The target was the methylated DNA-protein cysteine methyltransferase from Frankia.

Target sequence: MTYRHVDTAVGRLFLVRTQRGVVRVAFRDQDADFVLDSVTRQVGPAAEARCGQLDDVYRQIVEYLDGDRREFAVPLDTSLVGPAQREVLRALCAVPFGAAVTVGELAVAAGRPAEAAAVGLEVAANPLPILIPCHRVLRVGPDAAVYPGGCHVRHQLRALEARG

Starting minibinder sequence: MSKELFDYIEKEFKKQGKYEVFKKILDKINFKEKTDEQLFKKLIKLLENGDDLDEDEEDAVYEMGQMLMQDHGPDFDFDFSDLLN

In silico complex, binder last:
């Protein structure tokens, strides 16, 4: 497993990948040591990326943030995601660029229409923000805004997608 | 909840200046002597009864749920069927 910090328009990201793909994306305001320790405990030991590793992921994130990419062609490793959350994240991946859904609508799409509150928590715990588009989920209640990197990142991504 | 996870969550809320909100949520979920499954179900119930939460409290519930779920990772497989009605 390898990891890298990268600078982007939404701030400094911490990227972790396995042989299967990107397993974790974290933001600057998240404790990188805690994140890495948690991933190491669940997936196995990590090393800092050598030259060329994670370059493709970084390039695609930059292209997306520049408005030059709407979809990612990046392998994802869902090893950190339990069965119920996996179904929610799969349904979330079907929400297209520029669109948005409520947590209730996502719950229906995941086959769990009576579990909107649980689905909302599962969206908040998304280990792959940006790559799995949890910024396209609207709040469940009148005031809840849930995004792993904070509301300012979510606002930037939504504004980007609104411009086209 | 393990002591290590609790200490991490407490530390994160203190860093954000949100320790008082964290304590309020601990009281609302009656934190002591509950399993992680019971705690997570309590967080779900708080969100379902959102009239009892202000904006900061609701955000704190989501943050606690996020950290609890991410600590379990792929082993997070609680049965929520008893919350369906």
């Amino acid at each position: 497993m390898t990891y890298r910090h990268v600078d982007t328009a939404v701030g400094r990201l911490f990227l972790v990948r396995t042989q299967r793909g990107v397993v974790r994306v974290a933001f600057r305001d998240q404790d990188a040591d805690f994140v890495l320790d948690s991933v190491t405990r669940q997936v196995g030991p990590a090393a800092e990326a050598r030259c060329g590793q994670l370059d493709d992921v970084y390039r695609q994130i930059v292209e997306y943030l520049d408005g030059d990419r709407r979809e990612f062609a990046v392998p994802l490793d869902t090893s950190l995601v339990g069965p119920a959350q996996r179904e929610v994240l799969r349904a979330l991946c079907a929400v297209p660029f520029g669109a948005a859904v409520t947590v209730g609508e996502l719950a229906v799409a995941a086959g769990r229409p009576a579990e909107a509150a649980a689905v909302g928590l599962e969206v908040a715990a998304n280990p792959l923000p940006i790559l799995i588009p949890c910024h396209r989920v609207l709040r469940v209640g009148p005031d809840a805004a849930v995004y792993p990197g904070g509301c300012h990142v979510r606002h930037q991504l939504r504004a980007l997608e609104a411009r086209g | 909840m393990s002591k290590e996870l609790f200490d991490y969550i407490e530390k994160e809320f203190k860093k954000q200046g949100k320790y008082e909100v964290f304590k309020k949520i601990l009281d609302k979920i009656n934190f002591k002597e509950k399993t992680d499954e019971q705690l997570f179900k309590k967080l779900i119930k708080l969100l379902e009864n959102g009239d009892d939460l202000d904006e900061d409290e609701e955000d704190a519930v989501y943050e606690m749920g996020q950290m609890l779920m991410q600590d379990h990772g792929p082993d997070f497989d609680f049965d929520f069927s008893d919350l369906l009605n």

All structures and binding effects described here were computed, and none was measured.

The first design carried E55D+Q66R+D71Y. Binder E55 had sat near the target's like-charged D143, Q66 had hydrogen-bonded to the target's A124 backbone, and D71 had formed a salt bridge with target R41. For this variant, predicted affinity rose, and it became the parent sequence. D55 now lay against target P142, R66 against A124 and A125, and Y71 against F34 and R41. Aromatic packing and reduced repulsion may have outweighed the lost polar bonds, though no replacement was tested alone.

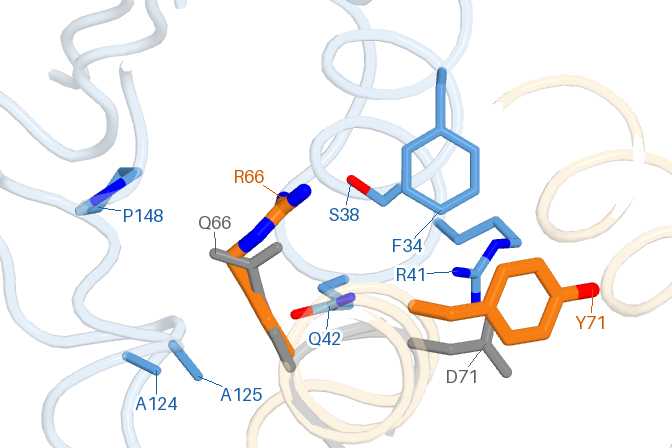
D71Y and Q66R near target F34, R41, A124 and A125, with old side chains gray, new ones orange and target residues blue. Dashes in these pictures mark polar contacts in a single prediction; the discussion ignores those that don't recur across predictions.

Next came E12N+K15N+Y62W. In helix 1, E12 had neighbored target D31 and K15 had lacked a steady partner; in helix 4, Y62 had covered target G120, L121 and V146. The combination was predicted to be neutral for binding and was not kept. N12 removed a like-charge pairing, while W62 exchanged target V146 for V140 and G141, perhaps an even trade.

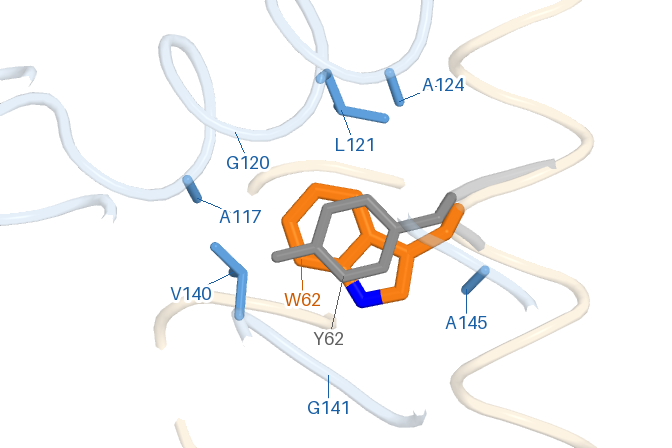
Y62W beside target G120, L121, V140 and G141.

F40H+R66D+G73A altered residues that had met target L121, A124 and A125, and, faintly, Q42 and L80. The short version: far worse predicted binding. The binder could not be placed reliably on the target, so no contacts explained the loss. A more polar ring at 40 and reversed charge at 66 were plausible causes.

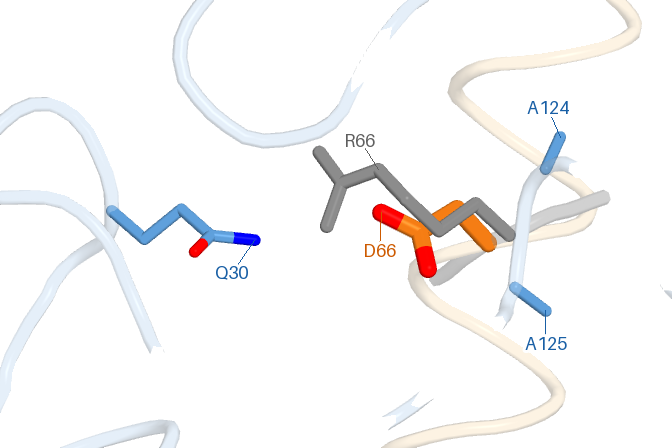
R66D with target Q30, A124 and A125.

E12A+Y71F removed the acid near target D31 and the hydroxyl from the ring lying on target F34 and R41. Modelled affinity stayed level with the parent sequence, which was retained. F71 kept both packing partners, suggesting that the ring mattered more than its hydroxyl.

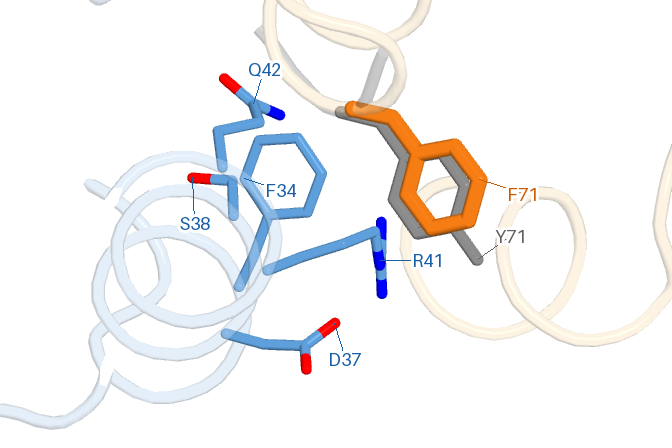
Y71F beside target F34, R41 and Q42.

In F40Y+V61I+M69L, the original F40 had rested on target L121, V61 had grazed it, and M69 had reached target Q85, E122 and A125. The set was computed to be neutral for binding and was dropped. Y40 and I61 preserved their contacts, and L69 lost only Q85, so similar side chains seemed tolerated.

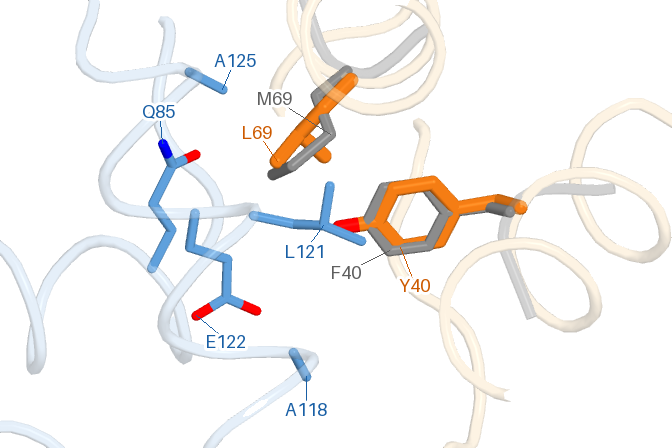
M69L and F40Y near target Q85, L121, E122 and A125.

I44V+H72N+P74V changed a helix 3 contact with target A118, a marginal helix 4 contact with target R41 and Q42, and a loop contact with target L80. In short, binding was expected to be unchanged, and the parent sequence stood. V44 still met A118, N72 brushed Q42, and the V74 backbone hydrogen-bonded to Q42 and L80. Replacing proline frees a backbone NH, but added flexibility may have offset the new bonds.

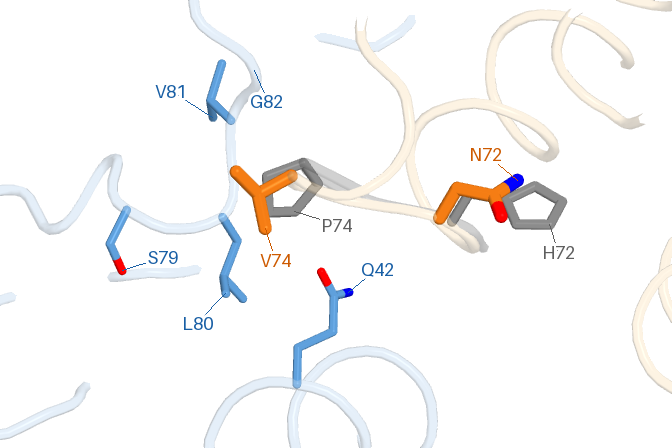
P74V and H72N near target Q42, S79 and L80.

K15E+E58D reversed a charge with no steady partner and shortened an acid that had formed a salt bridge with target R139. Predicted affinity held level, and neither replacement was adopted. Neither new residue made lasting contact, suggesting that the bridge was dispensable, as exposed ion pairs often are.

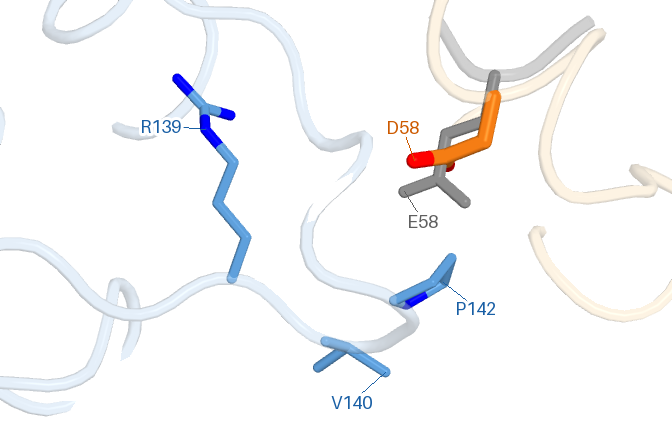
E58D near target R139, V140 and P142.

Before E12D+L47T+L84I, binder E12 had sat near target D31, L47 against target L121, and L84 at the edge of target A114 and E115. The replacements were neutral for predicted binding and were left behind. D12 had no steady partner, T47 only skimmed target A117, and I84 settled onto A114 and E115. Gains and losses may have cancelled.

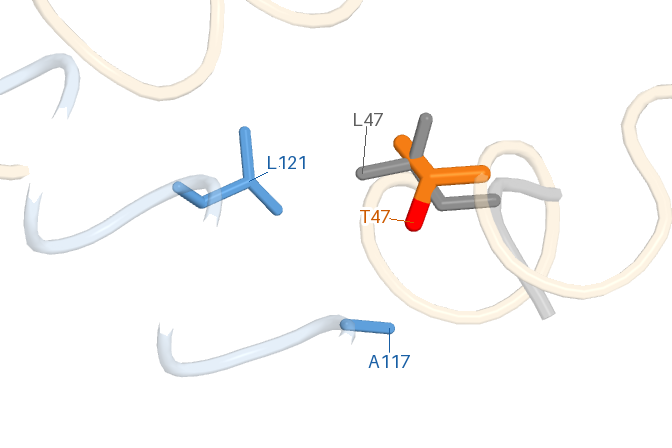
L47T beside target A117 and L121.

Y62V+R66F+F80Q replaced the ring over target G120, L121 and V146, the arginine along target A124 and A125, and the loop ring on target A118. In a word, binding was predicted to be much weaker. V62 lost G120, F66 kept the same partners, and Q80 left A118, only grazing target A84. Binder Q70 also lost its hydrogen bond to the target's A125 backbone. Removing two rings from a nonpolar surface probably contributed.

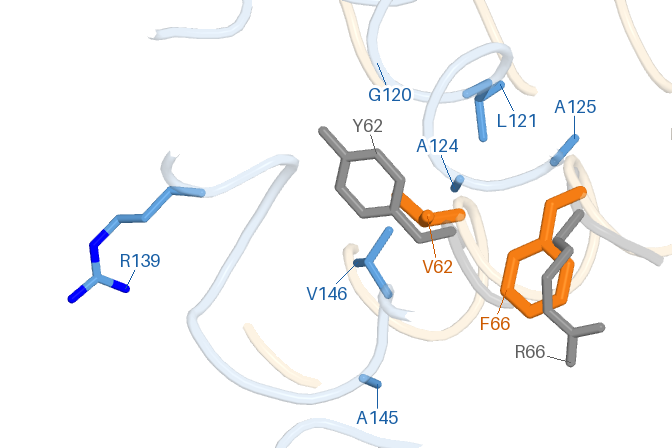
Y62V and R66F near target G120, L121, A124, A125 and V146.

Y8V+L47M changed residues that had leaned on target F34 and L121, respectively. Computed affinity fell relative to the parent sequence. V8 still met F34, while M47 made only glancing contact with target A117 and L121. Valine may have covered F34 less well than a ring, although the two effects were not separated.

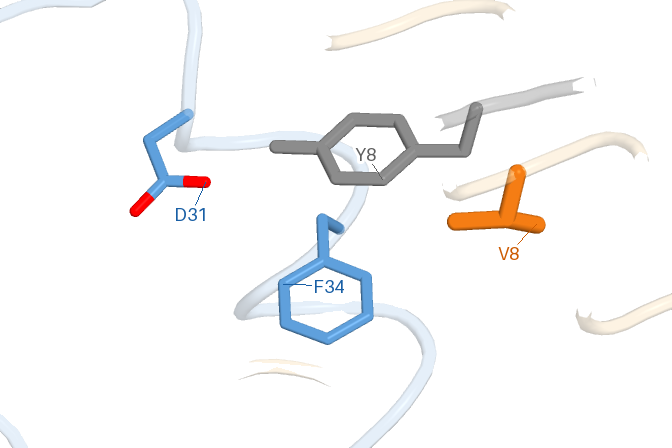
Y8V beside target D31 and F34.

F80Y+L84Y lay in the binder's terminal loop, where F80 had contacted target A118 and L84 had scarcely reached target A114 and E115. The pair was predicted to be favorable for binding and entered the parent sequence. Y80 kept A118 and added target R112, while Y84 rested against A114 and E115. Tyrosine's broad ring and polar tip plausibly suited this mixture of alanines and charged residues.

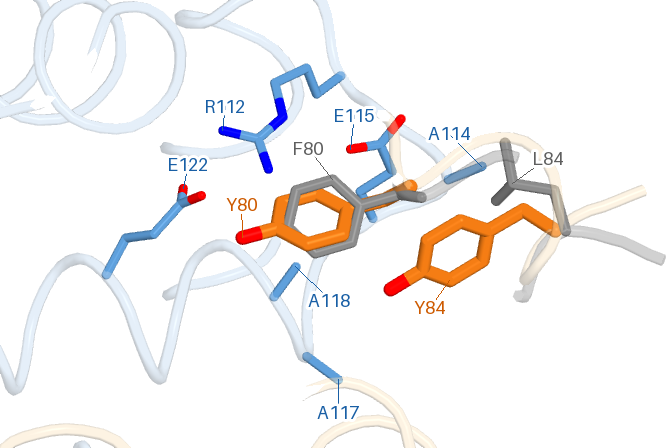
F80Y and L84Y near target R112, A114, E115 and A118.

D59L+Y62Q+Q70Y reworked helix 4. D59 had hydrogen-bonded to the target's D143 backbone, Y62 had spanned target G120, L121, V140, G141 and V146, and Q70 had hydrogen-bonded to target R24, Q42 and A125. The short version: worse expected binding. L59 made only faint contacts, Q62 lost G120, V140 and G141, and Y70 traded its hydrogen bonds for packing against target F34, S38 and P127. The new packing apparently could not repay those losses.

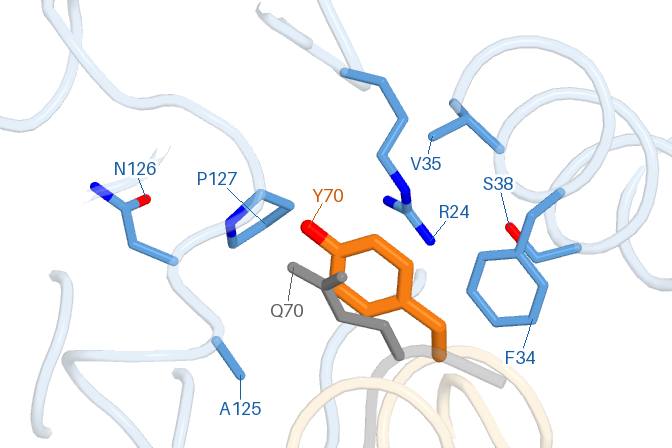
Q70Y among target R24, F34, S38, A125 and P127.

In Q16A+M69L+H72N, the outgoing Q16 and H72 had brushed target A145 and Q42, respectively, while M69 had met target Q85, E122 and A125. Expected affinity stayed level, leaving the parent sequence in place. A16 had no steady partner, L69 again lost Q85, and N72 still brushed Q42. The contacts lost were probably peripheral.

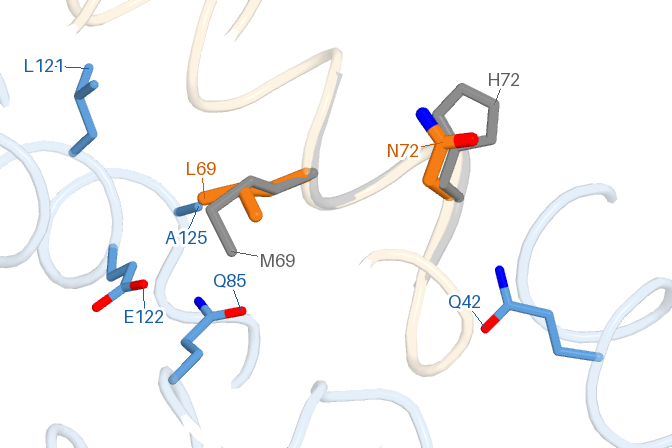
M69L and H72N near target Q42, Q85, E122 and A125.

L47A+N49H+H72N changed a leucine on target L121, a loop residue without a steady partner, and the histidine grazing target Q42. The trio was favorable for modelled binding and was carried forward. A47 only skimmed target A117, H49 made no lasting contact, and N72 remained marginal, so local contacts did not explain the gain. Elsewhere, binder Y8 gained a hydrogen bond to target D37, and binder K15 one to the target's D29 backbone, hinting at a shift in how the binder sat.

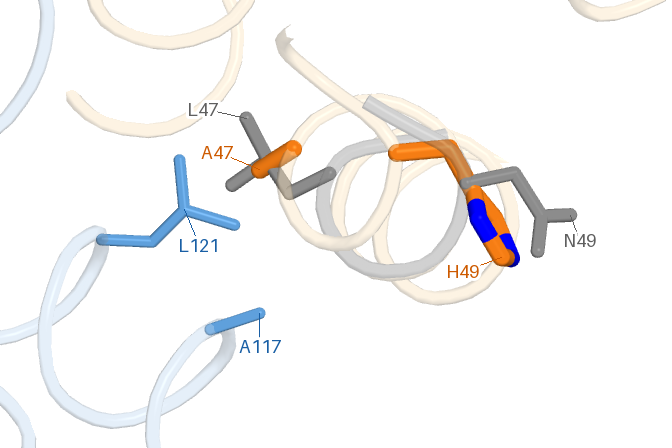
L47A and N49H with target A117 and L121.

I44V+M67E altered an isoleucine on target A118 and L121 and a methionine on target F34. In brief, predicted binding was about the same, and the parent sequence was retained. V44 kept both partners and added target A117, while E67 lost F34. That methionine contact seemed expendable, perhaps because binder E4 now reached F34.

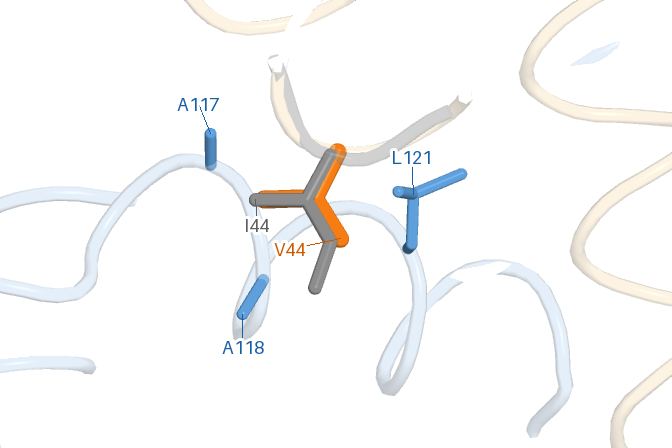
I44V beside target A117, A118 and L121.

F40L+R66S+M69K changed the ring on target L121, the arginine on target A124 and A125, and the methionine on target Q85, E122 and A125. For this variant, predicted affinity fell. L40 kept L121 and S66 added a hydrogen bond to the A124 backbone, but K69 exchanged Q85 and E122 for L121, which binder I44 no longer reached. Smaller side chains and a charge beside a nonpolar patch may each have cost something.

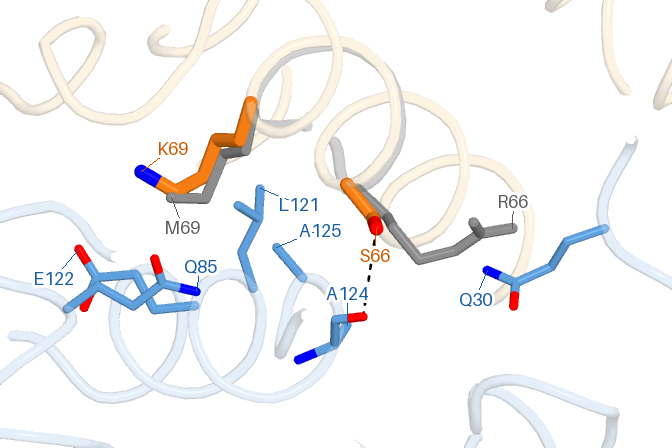
R66S and M69K near target L121, E122, A124 and A125.

The best design overall combined L47A+N49H+E55D+Q66R+D71Y+H72N+F80Y+L84Y. It was predicted to bind far better than the starting design, with a confidently modelled interface.

Final sequence: MSKELFDYIEKEFKKQGKYEVFKKILDKINFKEKTDEQLFKKLIKLAEHGDDLDDDEEDAVYEMGRMLMQYNGPDFDFDYSDLYN

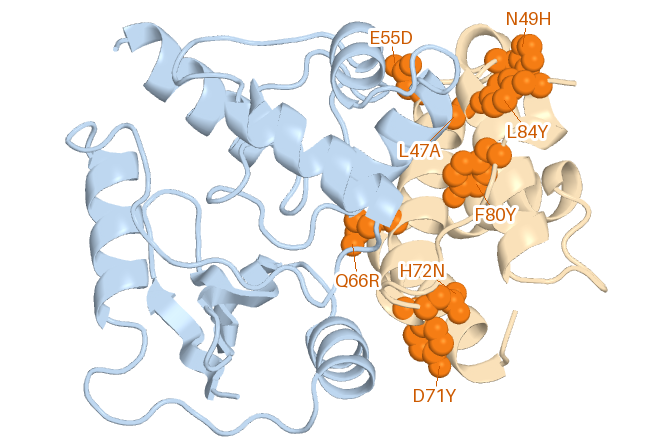
The final complex, with the target pale blue, the binder pale orange and side chains that differ from the start as orange spheres.

The predictions favored nonpolar cover for the target helix spanning A117 to A125: a ring at binder position 40, isoleucine or valine at 44, a large aromatic at 62, and methionine or leucine at 69. They also favored keeping binder R66 along target A124 and A125, and binder Q70 for its hydrogen bonds to target R24 and the A125 backbone. Around this core, the preferred designs placed rings at 8 and 71 against target F34, and tyrosines at 80 and 84 near target A118 and E115. Binder position 47 did not need bulk.

The predictions disfavored combinations that removed the rings at binder positions 8, 62 or 80, put histidine or leucine at 40, put aspartate, phenylalanine or serine at 66, or introduced lysine at 69 or tyrosine at 70. Because replacements always came in groups, each of these single-position preferences remained an inference.